Nanobody mutations against a Grimontia GST N-terminal domain-containing protein

The starting design is a nanobody (VHH) that lays its CDR loops and part of its framework across helices and an adjoining loop of the GST N-terminal domain-containing protein from Grimontia sp. AD028. All structures and binding outcomes here are computed, not measured. Numbering is sequential along each chain, not by an antibody scheme.

Target: MNKIFKNAGLMPSKTIHTKKGRSMPELNAHNLYHKNYCPFCLKVRAALKMMNLDVALVDVGADREAYQELVTEGGRGMVPCLRIEHDDGTVEWMYESDDIIEYFEENFAK

Starting design: QVQLVETGGGLVQPGGSLRLSCTASGFIFSLSVRTWYRQAPGKQRELVAVIAPNGGETNYTDSVRGRFTISRDNTKNMVYLQMNSLKPEDTAVYYCNVGLKKSWGQGTQVTVSS

Here is the predicted structure of the unmutated complex.
Amino acid sequence: MNKIFKNAGLMPSKTIHTKKGRSMPELNAHNLYHKNYCPFCLKVRAALKMMNLDVALVDVGADREAYQELVTEGGRGMVPCLRIEHDDGTVEWMYESDDIIEYFEENFAK
Amino acid sequence: QVQLVETGGGLVQPGGSLRLSCTASGFIFSLSVRTWYRQAPGKQRELVAVIAPNGGETNYTDSVRGRFTISRDNTKNMVYLQMNSLKPEDTAVYYCNVGLKKSWGQGTQVTVSS
Repeated sequence: MNKIFKNAGLMPSKTIHTKKGRSMPELNAHNLYHKNYCPFCLKVRAALKMMNLDVALVDVGADREAYQELVTEGGRGMVPCLRIEHDDGTVEWMYESDDIIEYFEENFAK
Repeated sequence: QVQLVETGGGLVQPGGSLRLSCTASGFIFSLSVRTWYRQAPGKQRELVAVIAPNGGETNYTDSVRGRFTISRDNTKNMVYLQMNSLKPEDTAVYYCNVGLKKSWGQGTQVTVSS
């Protein structure tokens, strides 16, 4: 059983995608690190549903390896956290729920 | 242009209960996330409770979990916060919100004091 079923988003296409004249990661290059008893996490997930965006979820409460990745690579074991894999192979970790919501609203919502 | 009106606050003794209501005017959809925040004197506004679109999933900040219950009535565009077992640290101005907007009403004062 795939505990991190969002692994497809970890291997983005080598094709450089542009949106409005700049390189923007595709939606499948995004993973939302979350846990179930977290109100900020629910706020983000509900906001994504309102925007009709299907963003891959990583449950750090159920997946110890994902939690360890969040701590070591992201720098903090706090959720919600958005992992963004950029086309140049760098990874960005965005920690604040309102920043995450604004990011999707500005770049992906119609 | 959503206008938000919070009601139901007041002065209550520790251990008491209050029920807050949020009336929203304008165009409110059953697909909107609804939230309650609170702001105590000298502190940042903090998220208290969330209810997902269609009223299914709820969540709370740890300090109120088990004591507060968020609910919604989409036919009346109403959101409620039932607050039980109130403590002095719950003293704050309470604000509701709709969706992703950062527009705020005037809020409703809850004061828990002996």

Binder Leu47, Val50, Asn59 and Arg65 cover the target from Tyr37 to Lys43. Binder Tyr37 hydrogen-bonds to target Lys43, and binder Glu57 pairs with target Arg45. Further along, binder Val33, Pro53 and Leu100 meet a nonpolar surface formed by target Ala46, Met50 and Ile101. This design begins as the current lead, and all mutations are in the binder.

The first candidate is p.Val33Ile + p.Gly56Ser. Val33 rests against target Ala46 and Met50, while Gly56 has no lasting contact. For predicted binding, the pair is highly detrimental. No reliable bound arrangement emerges; isoleucine may crowd the target helix.

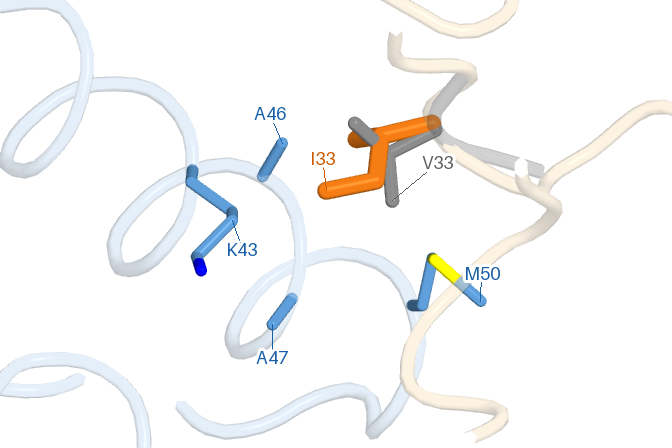
p.Val33Ile overlaid on the lead's pose near target Ala46 and Met50, with the old side chain gray, the new one orange and target residues blue. Only one of the repeated predictions is pictured each time, with dashes for its possible hydrogen bonds; only those that persist from model to model count as bonds in the text.

In p.Val50Ser + p.Leu100Gln, the outgoing valine touches target Pro39, Leu42 and Lys43, and the leucine touches target Ile101. Against this candidate, the current lead has a large predicted advantage. The variant cannot be placed with confidence, plausibly because two hydrophobic contact residues turn polar.

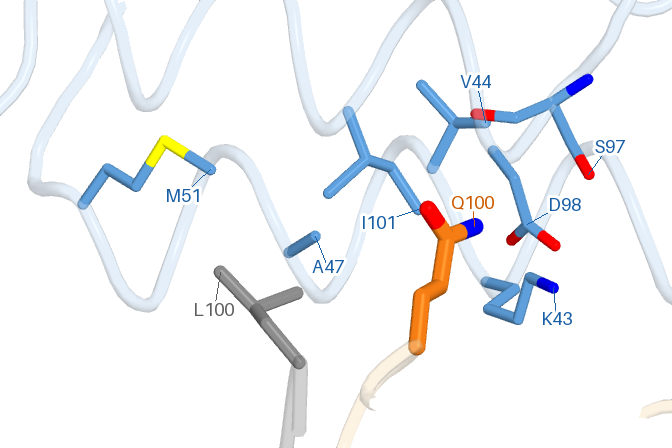
p.Leu100Gln overlaid on the lead's pose near target Ala47 and Ile101.

Next is p.Leu31Phe + p.Glu57Arg. Leu31 grazes target Met50; Glu57 lies against target Leu42 and forms the Arg45 salt bridge. When the pair is modeled, the complex is greatly destabilized. Its geometry is uncertain, but an arginine facing target Arg45 would probably replace attraction with repulsion.

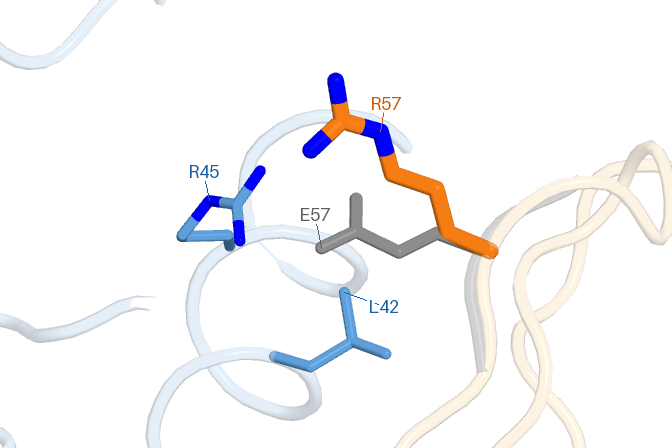
p.Glu57Arg overlaid on the lead's pose near target Leu42 and Arg45.

Candidate p.Thr35Lys + p.Pro53Ile replaces a threonine without steady contacts and a proline resting on target Ala46. The binder's predicted hold loosens sharply. New contacts are unresolved, though losing proline's rigid ring could reshape CDR2.

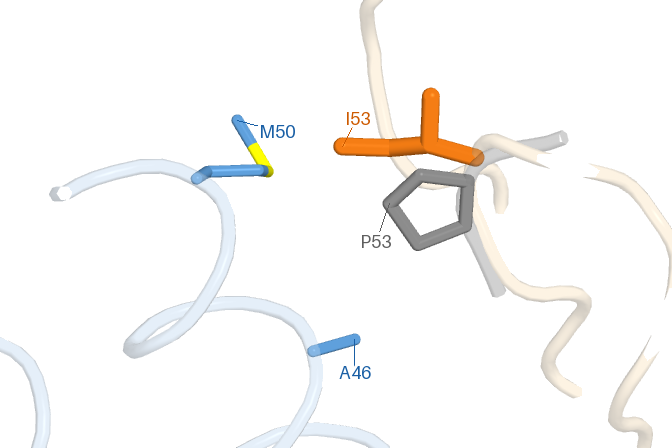
p.Pro53Ile overlaid on the lead's pose near target Ala46 and Met50.

With p.Thr58Ile + p.Asn59Met, two CDR2 neighbors change. Thr58 brushes target Leu42, while Asn59 nestles among target Tyr37, Cys38, Pro39 and Leu42, hydrogen-bonding to the Cys38 backbone. Swapped into the current lead, they severely impair predicted binding. No dependable pose results, perhaps because methionine lacks the amide that makes this bond.

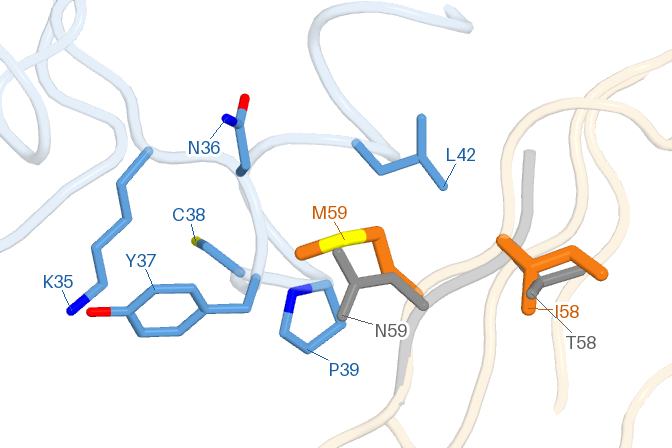
p.Thr58Ile + p.Asn59Met overlaid on the lead's pose near target Cys38, Pro39 and Leu42.

Candidate p.Ala52Trp + p.Gly99Tyr enlarges two residues: Ala52 skims target Leu42 and Ala46, and Gly99 skims target Met50. For modeled binding, this is strongly detrimental. Placement is uncertain, and either aromatic side chain may exceed the available room.

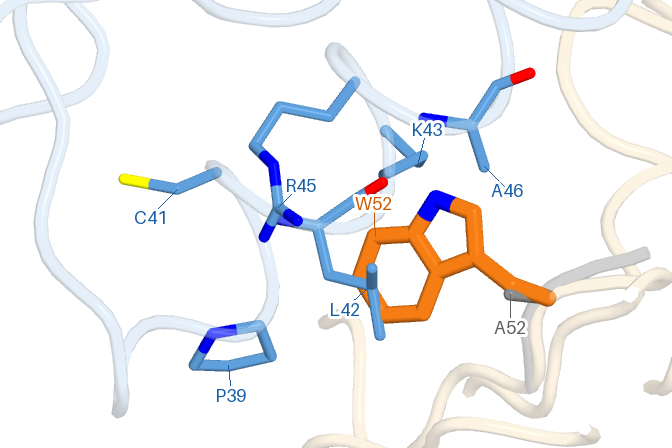
p.Ala52Trp overlaid on the lead's pose near target Leu42 and Ala46.

In p.Pro53Phe + p.Thr58Trp, aromatics replace the proline on target Ala46 and the threonine beside target Leu42. The predicted comparison heavily favors the current lead. Without a trustworthy pose, crowding or distortion of CDR2 is only a possible cause.

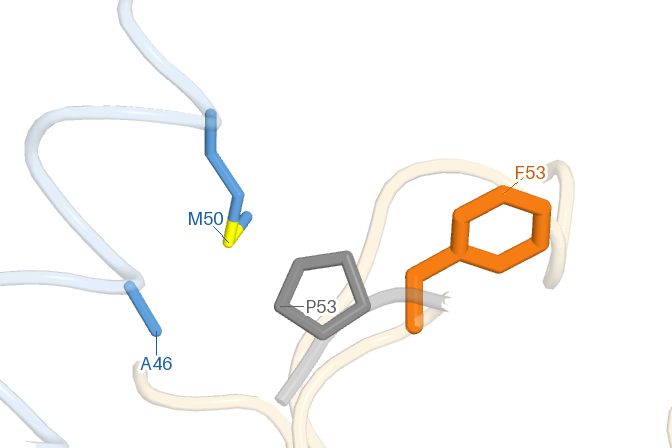
p.Pro53Phe overlaid on the lead's pose near target Ala46 and Met50.

Candidate p.Val33Ile + p.Pro53Leu alters both residues lying on target Ala46, of which Val33 also meets target Met50. The modeled complex is markedly destabilized. Its contacts are unclear, but this patch may prefer compact partners, even among hydrophobic side chains.

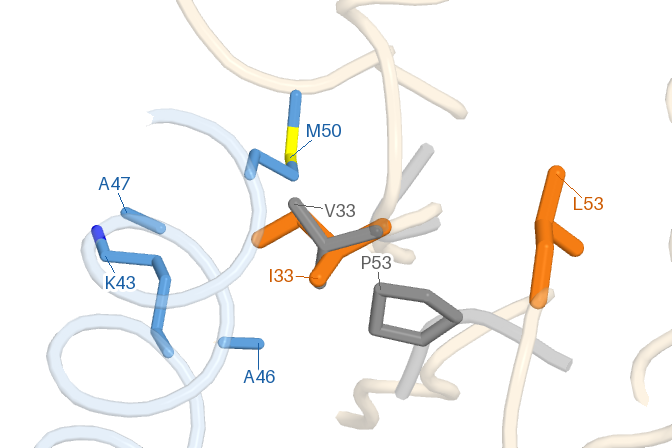
p.Val33Ile + p.Pro53Leu overlaid on the lead's pose near target Ala46 and Met50.

Two leucines change in p.Leu31Met + p.Leu100Ile, the first grazing target Met50 and the second seated on target Ile101. The predicted hold loosens. The bound arrangement is doubtful; isoleucine, branching closer to the backbone, might reach target Ile101 less well.

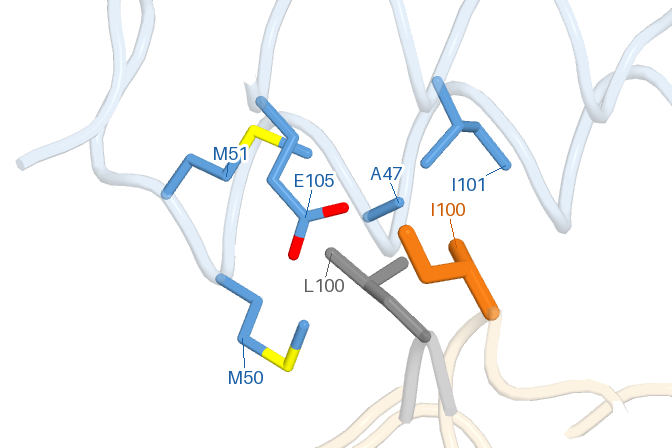
p.Leu100Ile near target Met50, Met51 and Ile101.

Candidate p.Leu31Ile + p.Asn59Leu replaces the leucine at the edge of target Met50 and the asparagine bonded to target Cys38. The swap greatly impairs predicted binding. No clear pose is found. Leucine approximates asparagine's shape but has no side-chain hydrogen bonding, which suggests that shape alone is insufficient at 59.

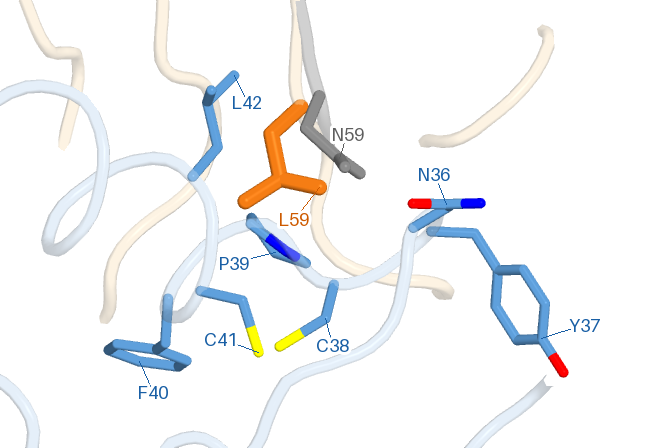
p.Asn59Leu overlaid on the lead's pose near target Tyr37, Cys38 and Pro39.

In p.Asn59Trp + p.Leu100Ala, the outgoing residues contact the target's Cys38 loop and Ile101, respectively. For predicted binding, the combination is detrimental. New contacts cannot be assigned, and either the missing amide or alanine's shorter reach could be responsible.

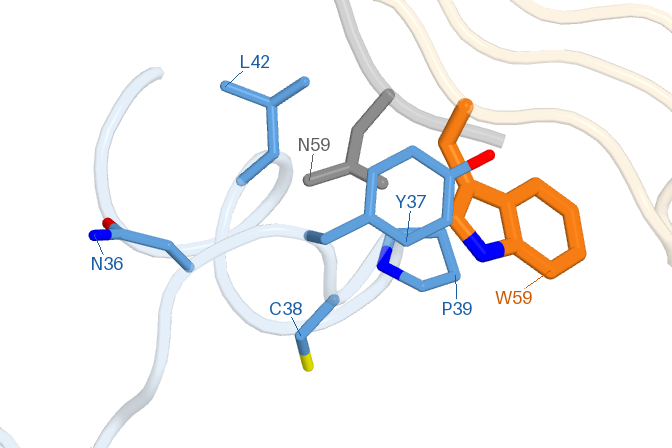
p.Asn59Trp near target Tyr37, Cys38 and Leu42.

Candidate p.Asn59Tyr + p.Lys102Arg changes the same loop-binding asparagine and a lysine lightly touching target Asp98. The predicted advantage goes to the current lead by a wide margin. The pose is unsettled; tyrosine's hydroxyl probably sits too far out to reproduce the backbone bond.

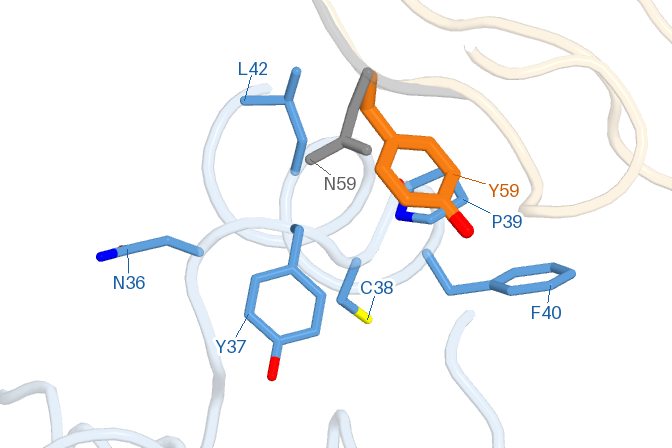
p.Asn59Tyr overlaid on the lead's pose near target Tyr37, Cys38 and Pro39.

In p.Leu31Ile + p.Gly99Leu, both outgoing residues only graze target Met50. When the pair is modeled, the complex is stabilized, and this becomes the current lead. Ile31 stays peripheral, whereas Leu99 settles against target Lys43, Ala47 and Ile101. This added packing likely outweighs two lost contacts, binder Val33 with target Met50 and binder Pro53 with target Ala46, although the two mutations are not tested separately.

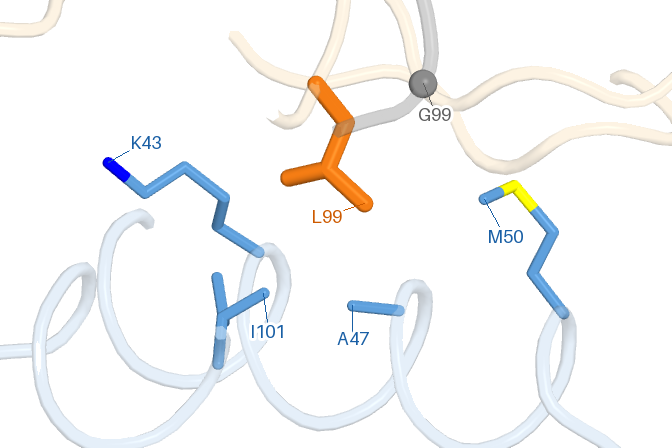
p.Gly99Leu near target Lys43, Ala47, Met50 and Ile101.

Candidate p.Ile31Leu + p.Ser32Tyr changes two CDR1 residues that brush target Met50. The predicted hold loosens greatly. Leu31 remains marginal and Tyr32 now lies against target Met50, so the contacts do not explain the loss.

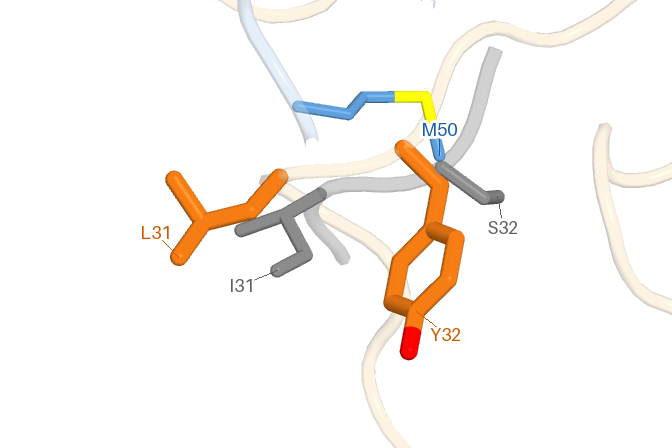
p.Ile31Leu + p.Ser32Tyr near target Met50.

Candidate p.Ile31Leu + p.Gly56Ser repeats that reversion beside target Met50 and replaces a glycine with no stable contact. The swap boosts predicted binding, and both mutations join Leu99 in the current lead. Leu31 still only skims the target and Ser56 makes no lasting contact, leaving the gain unexplained. Serine might steady CDR2, but it also appeared in the unfavorable first candidate, so any benefit is uncertain.

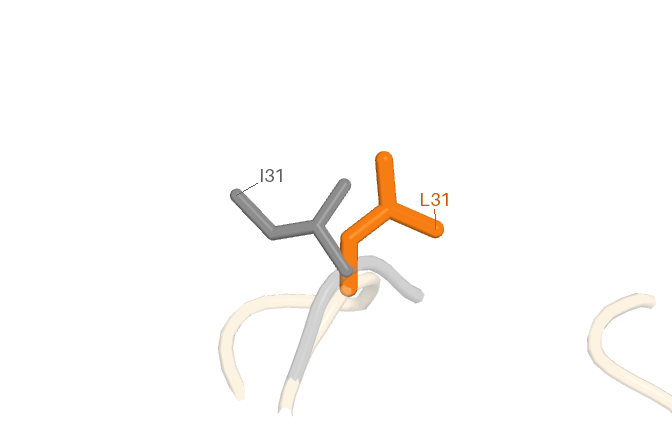
p.Ile31Leu, with no target residue close enough to draw.

In p.Leu31Trp + p.Glu57Ile, the outgoing leucine borders target Met50, and the glutamate contacts target Leu42 and Arg45. For predicted binding, this is very detrimental. No reliable pose remains. Isoleucine cannot form the salt bridge, a likely cost, though tryptophan may also interfere.

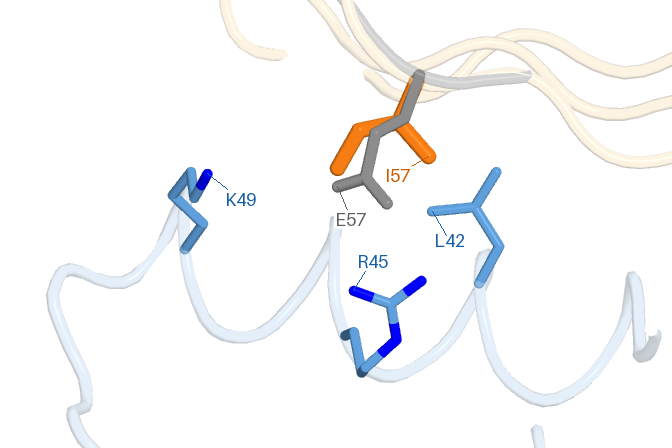
p.Glu57Ile overlaid on the lead's pose near target Leu42, Arg45 and Lys49.

Candidate p.Leu99Trp + p.Leu100Pro alters CDR3, where Leu99 now touches target Lys43, Ala47, Met50 and Ile101, and Leu100 touches target Ile101 and Glu102. The current lead has a large predicted advantage. Trp99 trades target Lys43 for Met51, Pro100 merely grazes target Glu105, and binder Lys102 loses a salt bridge to target Glu102. Proline may bend the loop away, or tryptophan may displace it.

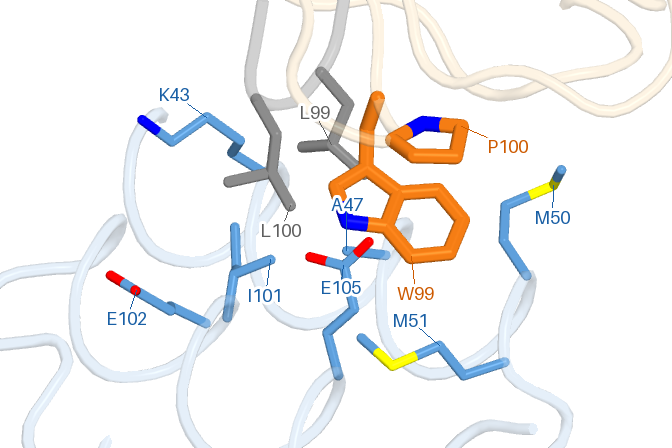
p.Leu99Trp + p.Leu100Pro near target Ala47, Met50, Ile101 and Glu102.

The best design overall is the start plus p.Gly56Ser + p.Gly99Leu, with position 31 back at leucine. It is predicted to bind far better than the start, with moderate confidence in the modeled interface.

Final design: QVQLVETGGGLVQPGGSLRLSCTASGFIFSLSVRTWYRQAPGKQRELVAVIAPNGSETNYTDSVRGRFTISRDNTKNMVYLQMNSLKPEDTAVYYCNVLLKKSWGQGTQVTVSS

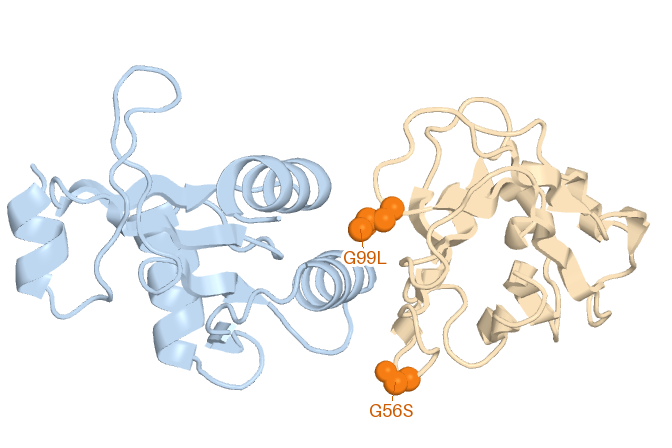
The final complex, with the target pale blue, the binder pale orange, and binder Ser56 and Leu99 side chains as orange spheres.

The predictions favor medium-sized aliphatic side chains over this target's helices. Binder Leu99 spans target Lys43, Ala47, Met50 and Ile101, with binder Leu100 alongside. Binder Leu47 and Val50 cover the patch around target Pro39, while the compact Val33 and Pro53 meet target Ala46 and Met50, respectively.

They also favor keeping the polar anchors: a short amide at binder 59 for the backbone of target Asn36 and Cys38, and an acid at binder 57 for target Arg45. Binder Tyr37 bonds to target Lys43, binder Lys102 pairs with target Glu102, and binder Arg65 leans on target Tyr37.

Because mutations come in pairs, warnings about single positions are inferences. Within that limit, the predictions favor avoiding replacement of Asn59 or Glu57, polar residues at binder 50 and 100, proline at 100, added bulk at 33, 52 and 53, and large aromatics at 31, 32 and 99.